A tyrosine sits in a loop at one side of this binding site, near a helix bearing two tryptophans. The target is an EF-hand domain-containing protein from Dinophyceae, possibly a single domain of it, and the binder is a nanobody.

Target: MGAKHGKPADAKKMLAAIDMDSPDKADKKCDEMFAKFDKDKSGKLTGAEFDALLKEVVGYAKAEFATKFPEGSPYGDDMLNEWVKAWLDPDGNGCDKEEMKTGIKFIVNYND

Starting nanobody: EVQLVESGGGLVQAGGSLRLSCVASGIPINRLALAWYRQPPGNERDWVATIVARLTDYADSVKGRFTVSRDNAKNTLYLQMNSLEPEDTATYYCWDFMFQIWGQGTLVTVSS

Here is the predicted structure of the unmutated complex.
């Protein structure tokens, strides 16, 4: 019995689960996350602040992966962590709020 | 829009090697959670390999023979297939988890 991987996850469904499935909701949620994690109010998350944001977003992604891959995900925890990190900090210079909003809106506005 | 296009398939003798390519467009490939799947004639699509960032994972049937890699500058995913067996005959597809997008596939035929 080899591992059969389930159907691909729907990125829009993950965004809906965290109330980010429209441009306005994405803006609001990003503002809330930065208010929560951006303690020095620089508009950029690095170090421990970025790690806290990353952990929260990865938590949502893991929940979605568990529903899509009930017998085991082909994406291990390390892979999921690195994938979310690539979206949140594509340049490696820390998570910028406006870059995060742009990335999420790209997913939200993508045609099925 | 995000698209994936596979190439590099063909006829190869058992024991031979072949490298498949999957070119992504519409988004930097490092933001994608990519995998290779294959569909043997008359059968379902089976997972082959996954790559996220520098992390990789493989189906047991191809471990040690296949290597997945990515070239971000060329926006291209590769599958290096060595020690090919007739059972590797299939249409090979690249796939992205985020957008649930399949390429059109590239046929690999391994003759004995």

All structures and outcomes here were computed, and none was tested at the bench. Numbering is sequential along each chain and follows no antibody scheme. Edited residues are the nanobody's, and the residues they touch are the target's. Each candidate was compared with the parent sequence, the best design up to that point.

## Candidate 1: W95Y

W95, in CDR3, rested against the target's P8 and the loop tyrosine, Y75. The W95Y variant seemed, in the model, to bind about as strongly as the parent sequence, which was retained. The smaller ring only grazed P8 and the nanobody shifted, so the tryptophan's packing was apparently dispensable at this stage.

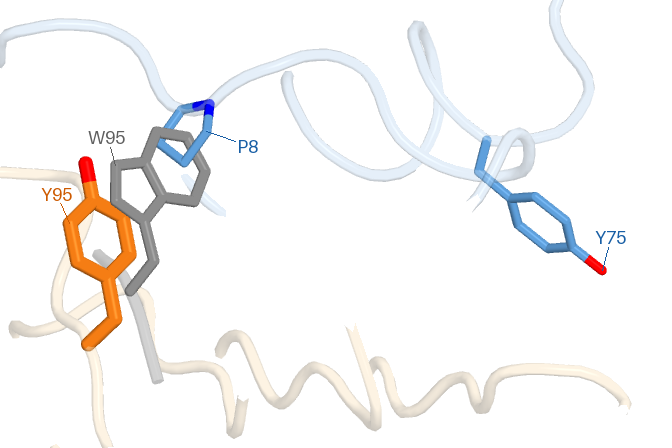
W95Y near target P8 and Y75, with the old side chain gray, the new one orange and target residues blue. The close-ups each come from a single predicted structure, whose polar contacts are dashed; only those that persist from model to model count as bonds in the text.

## Candidate 2: A53G

A53, in CDR2, lay against E82 on the tryptophan-bearing helix. There was reason to expect that A53G made binding stronger, and it entered the parent sequence. Glycine hardly touched E82, and the nanobody moved, giving up some packing on Y75. The contacts do not explain the gain, though glycine may have eased the loop's backbone.

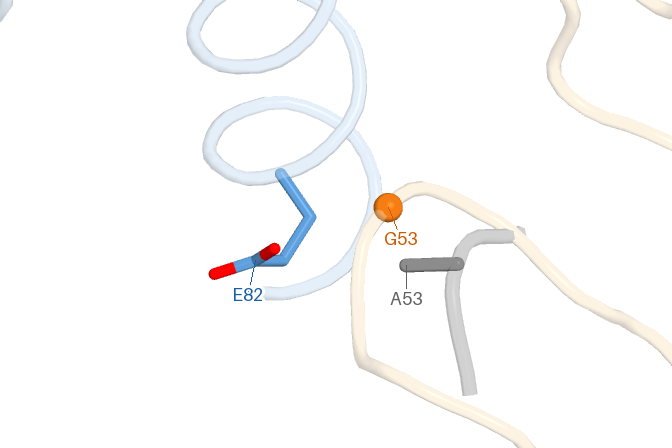
A53G beside target E82.

## Candidate 3: A33M/F99R

A33, in CDR1, touched W83, while F99, in CDR3, packed against F106 and Y110 and shared a backbone hydrogen bond with K7. The pair likely disfavored complex formation and was dropped. Methionine reached F65, Y75 and L80 as well as W83, but arginine barely met F106, and the binder's M98 left W87 and I107. Either a crowded position 33 or a charge facing aromatic rings could have been responsible.

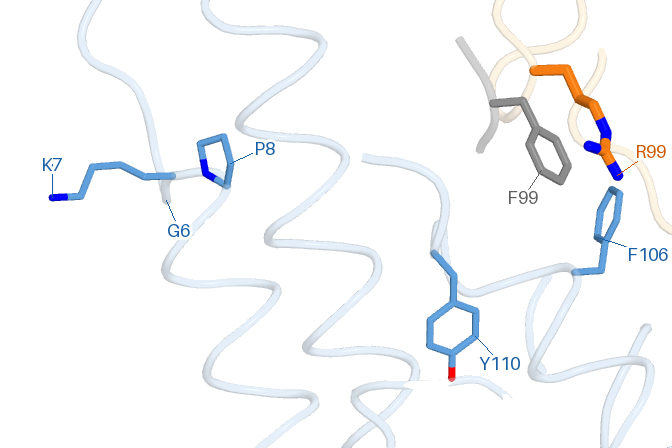
F99R with target G6, K7, P8, F106 and Y110.

## Candidate 4: R31V

R31, in CDR1, lay on W87, hydrogen-bonded to W83 and W87 through its backbone, and made a further bond to the W87 backbone. Modeled alone, R31V appeared to impair binding and was set aside. Valine kept the packing and both main-chain bonds but lost the further one, suggesting that arginine's long, polar side chain contributed something.

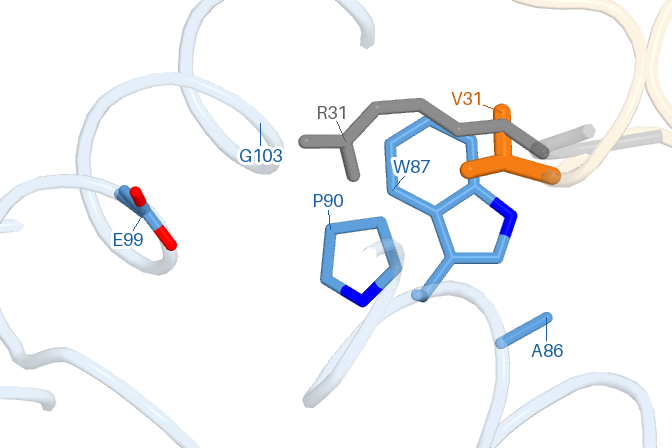
R31V among target A86, W87, P90, E99 and G103.

## Candidate 5: R54K/D57K

In CDR2, R54 made a backbone hydrogen bond to E82 and sat near the like-charged K85, while D57 touched P74. This variant was a keeper, predicted to bind better, and became the parent sequence. K54 escaped the close approach to K85. K57 bonded to the S73 backbone, packed on P74 and M79, and formed a salt bridge with D78. Both changes plausibly improved the charge match, but neither was tested alone.

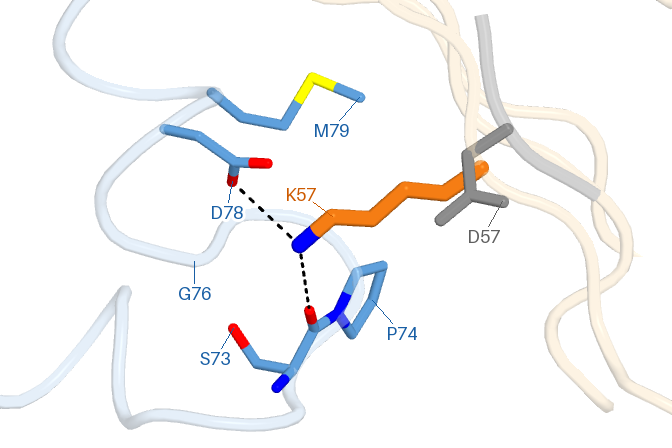
D57K with target S73, P74, G76, D78 and M79.

## Candidate 6: F97N/I101L

In CDR3, F97 sat among F65, K68, F69, Y75 and W83, and I101 brushed H5 and G6. The double variant seemed, by prediction, to bind far more strongly than the parent sequence and replaced it. N97 gave up much aromatic packing but hydrogen-bonded to the K68 backbone, still touching K68 and Y75. L101 settled on K4 and G6, and the binder's F99 and Q100 gained packing on K7 and K68, respectively. CDR3 may have seated better as a whole, though the credit cannot be divided.

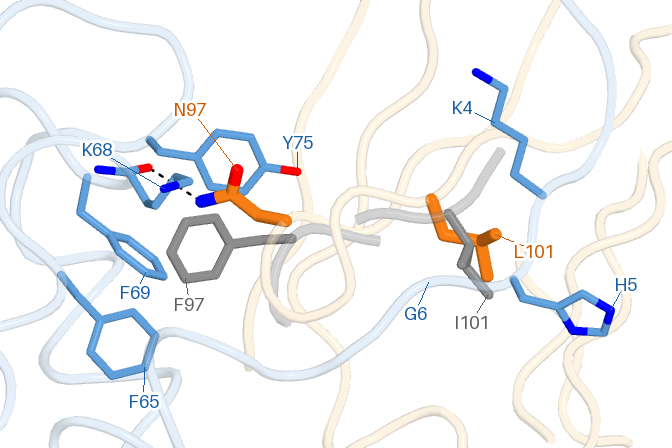
F97N/I101L with target K4, H5, G6, F65, K68, F69 and Y75.

## Candidate 7: R31V/L101P

R31 now held W83 and W87 by backbone bonds and packed on W87, while L101 covered K4 and G6. There was reason to expect much weaker binding, and the pair was discarded. V31 touched P90 but lost its bond to W87, P101 made no steady contact, and the binder's A33 left Y75 as the pose shifted. Valine had already been unfavorable alone, and proline may have added backbone strain.

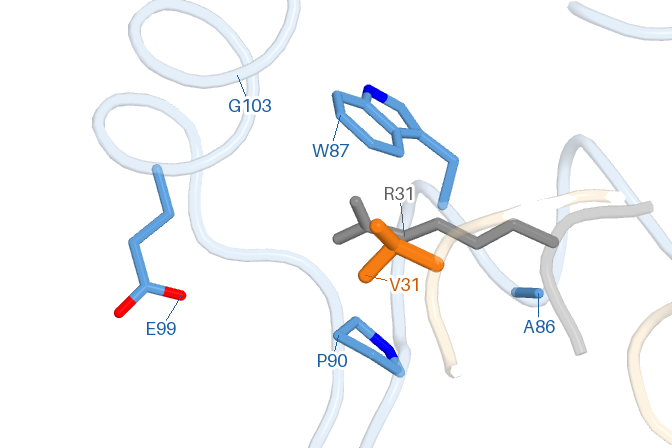
R31V with target A86, W87, P90, E99 and G103.

## Candidate 8: L32H/L55I

L32, in CDR1, scarcely touched W83, whereas L55, in CDR2, lay across D78, M79 and E82. The edits likely disfavored complex formation strongly and were not kept. Histidine made only glancing contacts, isoleucine lost M79, and the binder's I27 and R31 lost contacts with W87. Either a polar ring at 32 or different branching at 55 might have displaced the loops.

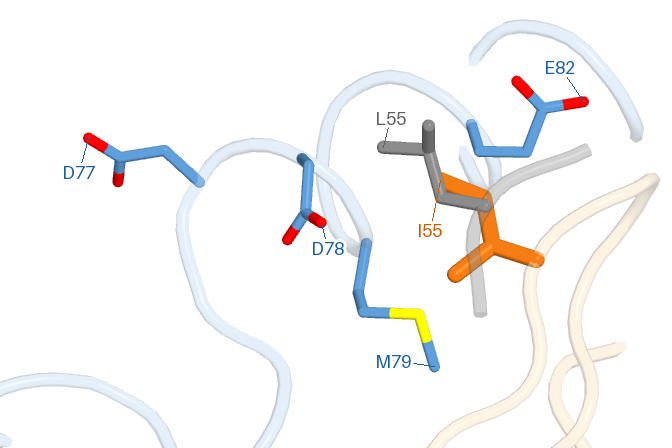
L55I beside target D77, D78, M79 and E82.

## Candidate 9: R31Y/K57H

R31 lay on W87, and K57 bonded to the S73 backbone and packed on P74 and M79, its salt bridge now with D77. In the model, this pair appeared to impair binding severely and was rejected. Tyrosine added P90, G103 and F106, but histidine had no steady contact. The extra packing perhaps could not repay the loss of lysine's reach and charge.

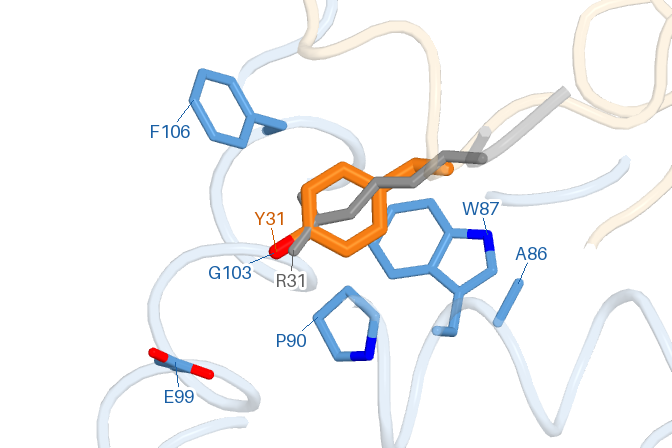
R31Y among target A86, W87, P90, E99, G103 and F106.

## Candidate 10: R31L/T50F

R31 bonded to W83 and W87, while T50, in CDR2, hydrogen-bonded to the P74 backbone and packed on Y75 and M79. This one was dropped, with far worse predicted binding. Leucine lost the bond to W83. Phenylalanine reached F69 but gave up P74 and Y75, and the binder's A33 and A35 lost contacts with Y75 too. A disturbed fit around that tyrosine was a plausible contributor.

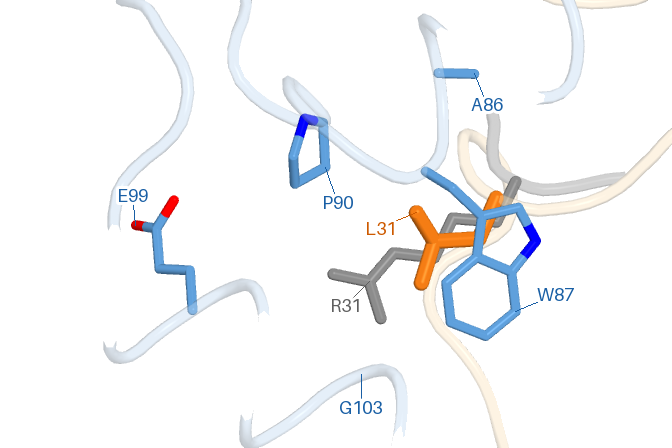
R31L with target A86, W87, P90, E99 and G103.

## Candidate 11: F99Y/L101M

F99 spanned G6, K7, P8 and Y110, with L101 alongside on K4 and G6. The modeled variant seemed to bind far less strongly than the parent sequence, which stayed. Y99 kept only Y110, and methionine found no steady partner. Together, these modest changes apparently released the target's N-terminal segment from both positions.

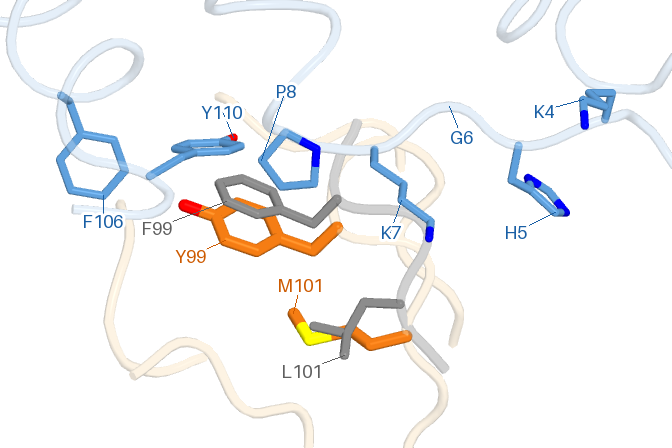
F99Y/L101M with target K4, H5, G6, K7, P8, F106 and Y110.

## Candidate 12: T50P

T50 combined its hydrogen bond to P74 with packing on Y75 and M79. There was reason to expect that T50P made binding much weaker, so threonine remained. Proline packed on all three residues but lost the hydrogen bond, and the binder's A35 lost its bond to Y75. Packing alone seemed insufficient here, although proline may also have distorted the strand.

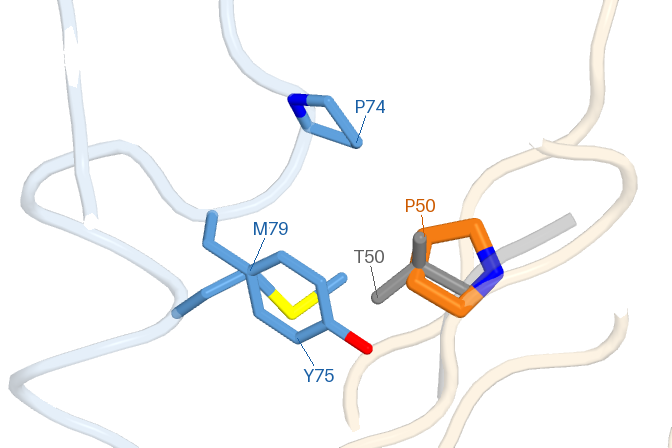
T50P against target P74, Y75 and M79.

## Candidate 13: T50Y/F99E

T50 held the loop carrying P74 and Y75, and F99 bridged the N-terminal segment and Y110. The pair likely disfavored complex formation heavily and was abandoned. No reliable binding arrangement emerged, so there were no contacts to interpret.

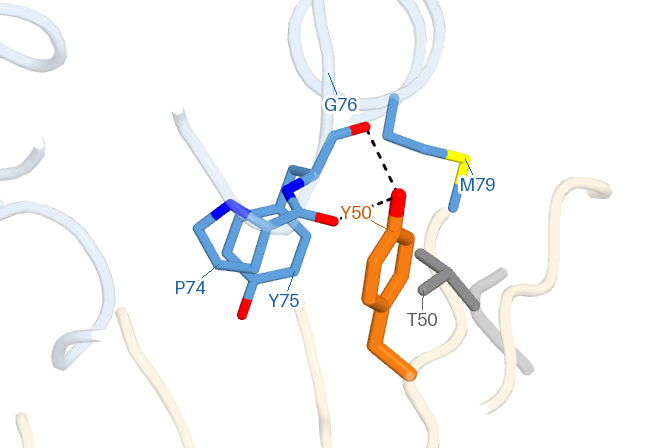
T50Y with target P74, Y75, G76 and M79.

## Candidate 14: V52L/G53S

In CDR2, V52 nestled among Y75, M79, E82 and W83, while G53 skimmed E82. As modeled, the edits appeared to impair binding greatly and were not carried forward. Leucine lost Y75, serine only brushed E82 and A86, and the binder's A33 also left Y75. Added bulk probably suited this spot poorly, consistent with glycine having outperformed alanine at 53.

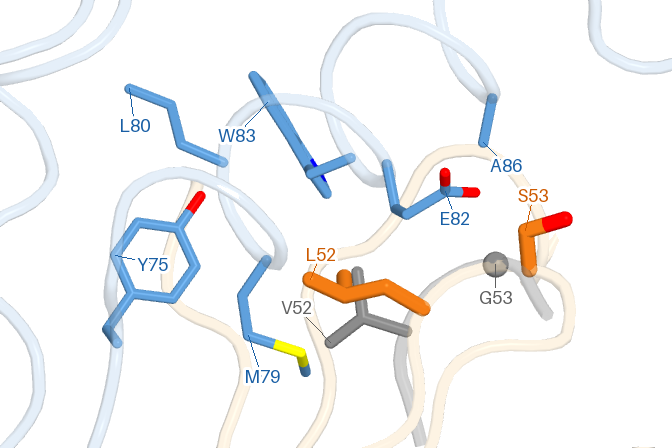
V52L/G53S with target Y75, M79, L80, E82, W83 and A86.

## Candidate 15: T50Y/K54V

T50 bonded to the P74 backbone, and K54 made a backbone bond to E82. The variant was another drop, predicted to bind far worse. Valine barely reached E82. Y50 bonded to S73 and packed on F69, S73, P74 and M79, but it lost Y75, as did the binder's A33 and A35. Like phenylalanine, the large ring may have upset the fit to this loop.

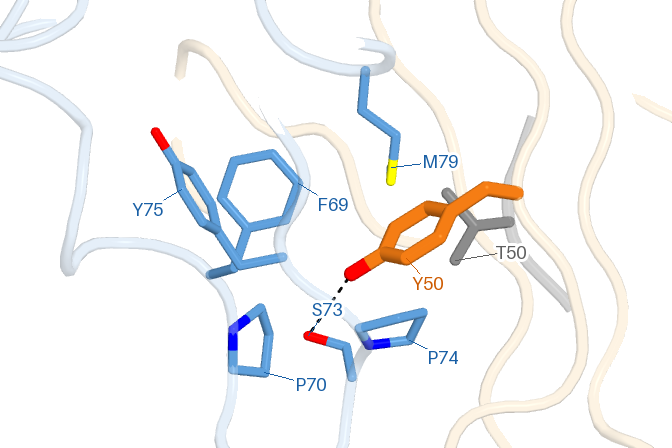
T50Y among target F69, P70, S73, P74, Y75 and M79.

## Candidate 16: L101W

L101 packed against K4 and G6. The L101W variant seemed, in the prediction, to bind far less strongly than the parent sequence and was not adopted. Tryptophan bonded to the K4 backbone and touched K4 and H5, but left G6, while the binder's A33 lost both Y75 and W83. The local gain may have cost the fit elsewhere.

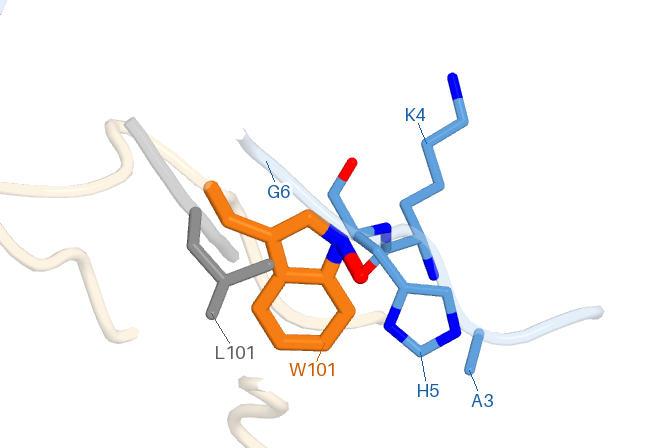
L101W beside target A3, K4, H5 and G6.

## What the target wants

The best design was candidate 6, carrying A53G/R54K/D57K/F97N/I101L. It had a confidently modeled interface and was predicted to bind far better than the starting nanobody.

Final sequence: EVQLVESGGGLVQAGGSLRLSCVASGIPINRLALAWYRQPPGNERDWVATIVGKLTKYADSVKGRFTVSRDNAKNTLYLQMNSLEPEDTATYYCWDNMFQLWGQGTLVTVSS

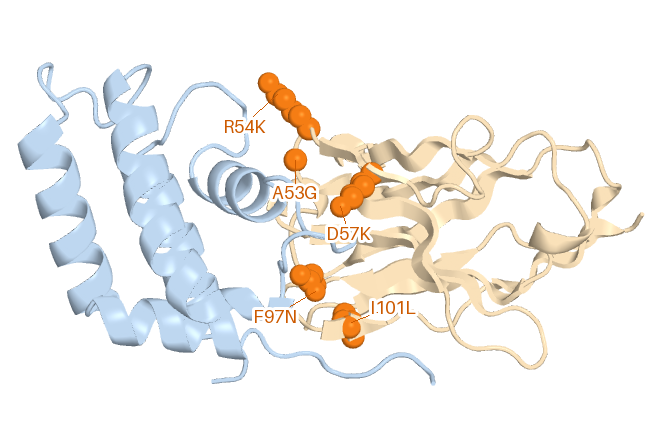
The final complex, with the target pale blue, the binder pale orange and side chains that differ from the start as orange spheres.

The predictions favor small binder residues around the target's Y75: alanines at 33 and 35 bonding through their backbones, threonine at 50 also bonding to P74, and valine at 52. Along the helix carrying W83 and W87, they favor arginine at 31, glycine at 53 and leucine at 55, supported by the hydrophobic I27 and M98, which were never varied. Lysines at 54 and 57 were favored as a pair, with K57 facing the target's acidic D77 and D78.

In CDR3, the predictions favor a small polar asparagine at 97 together with leucine at 101, and phenylalanine at 99 between the target's N-terminal segment and Y110. They argue against proline or aromatic rings at 50, replacing R31 or L101, and charge at 99, although much of that evidence came from paired edits. Above all, they discourage buying new local contacts at the expense of the hydrogen bonds to P74 and Y75.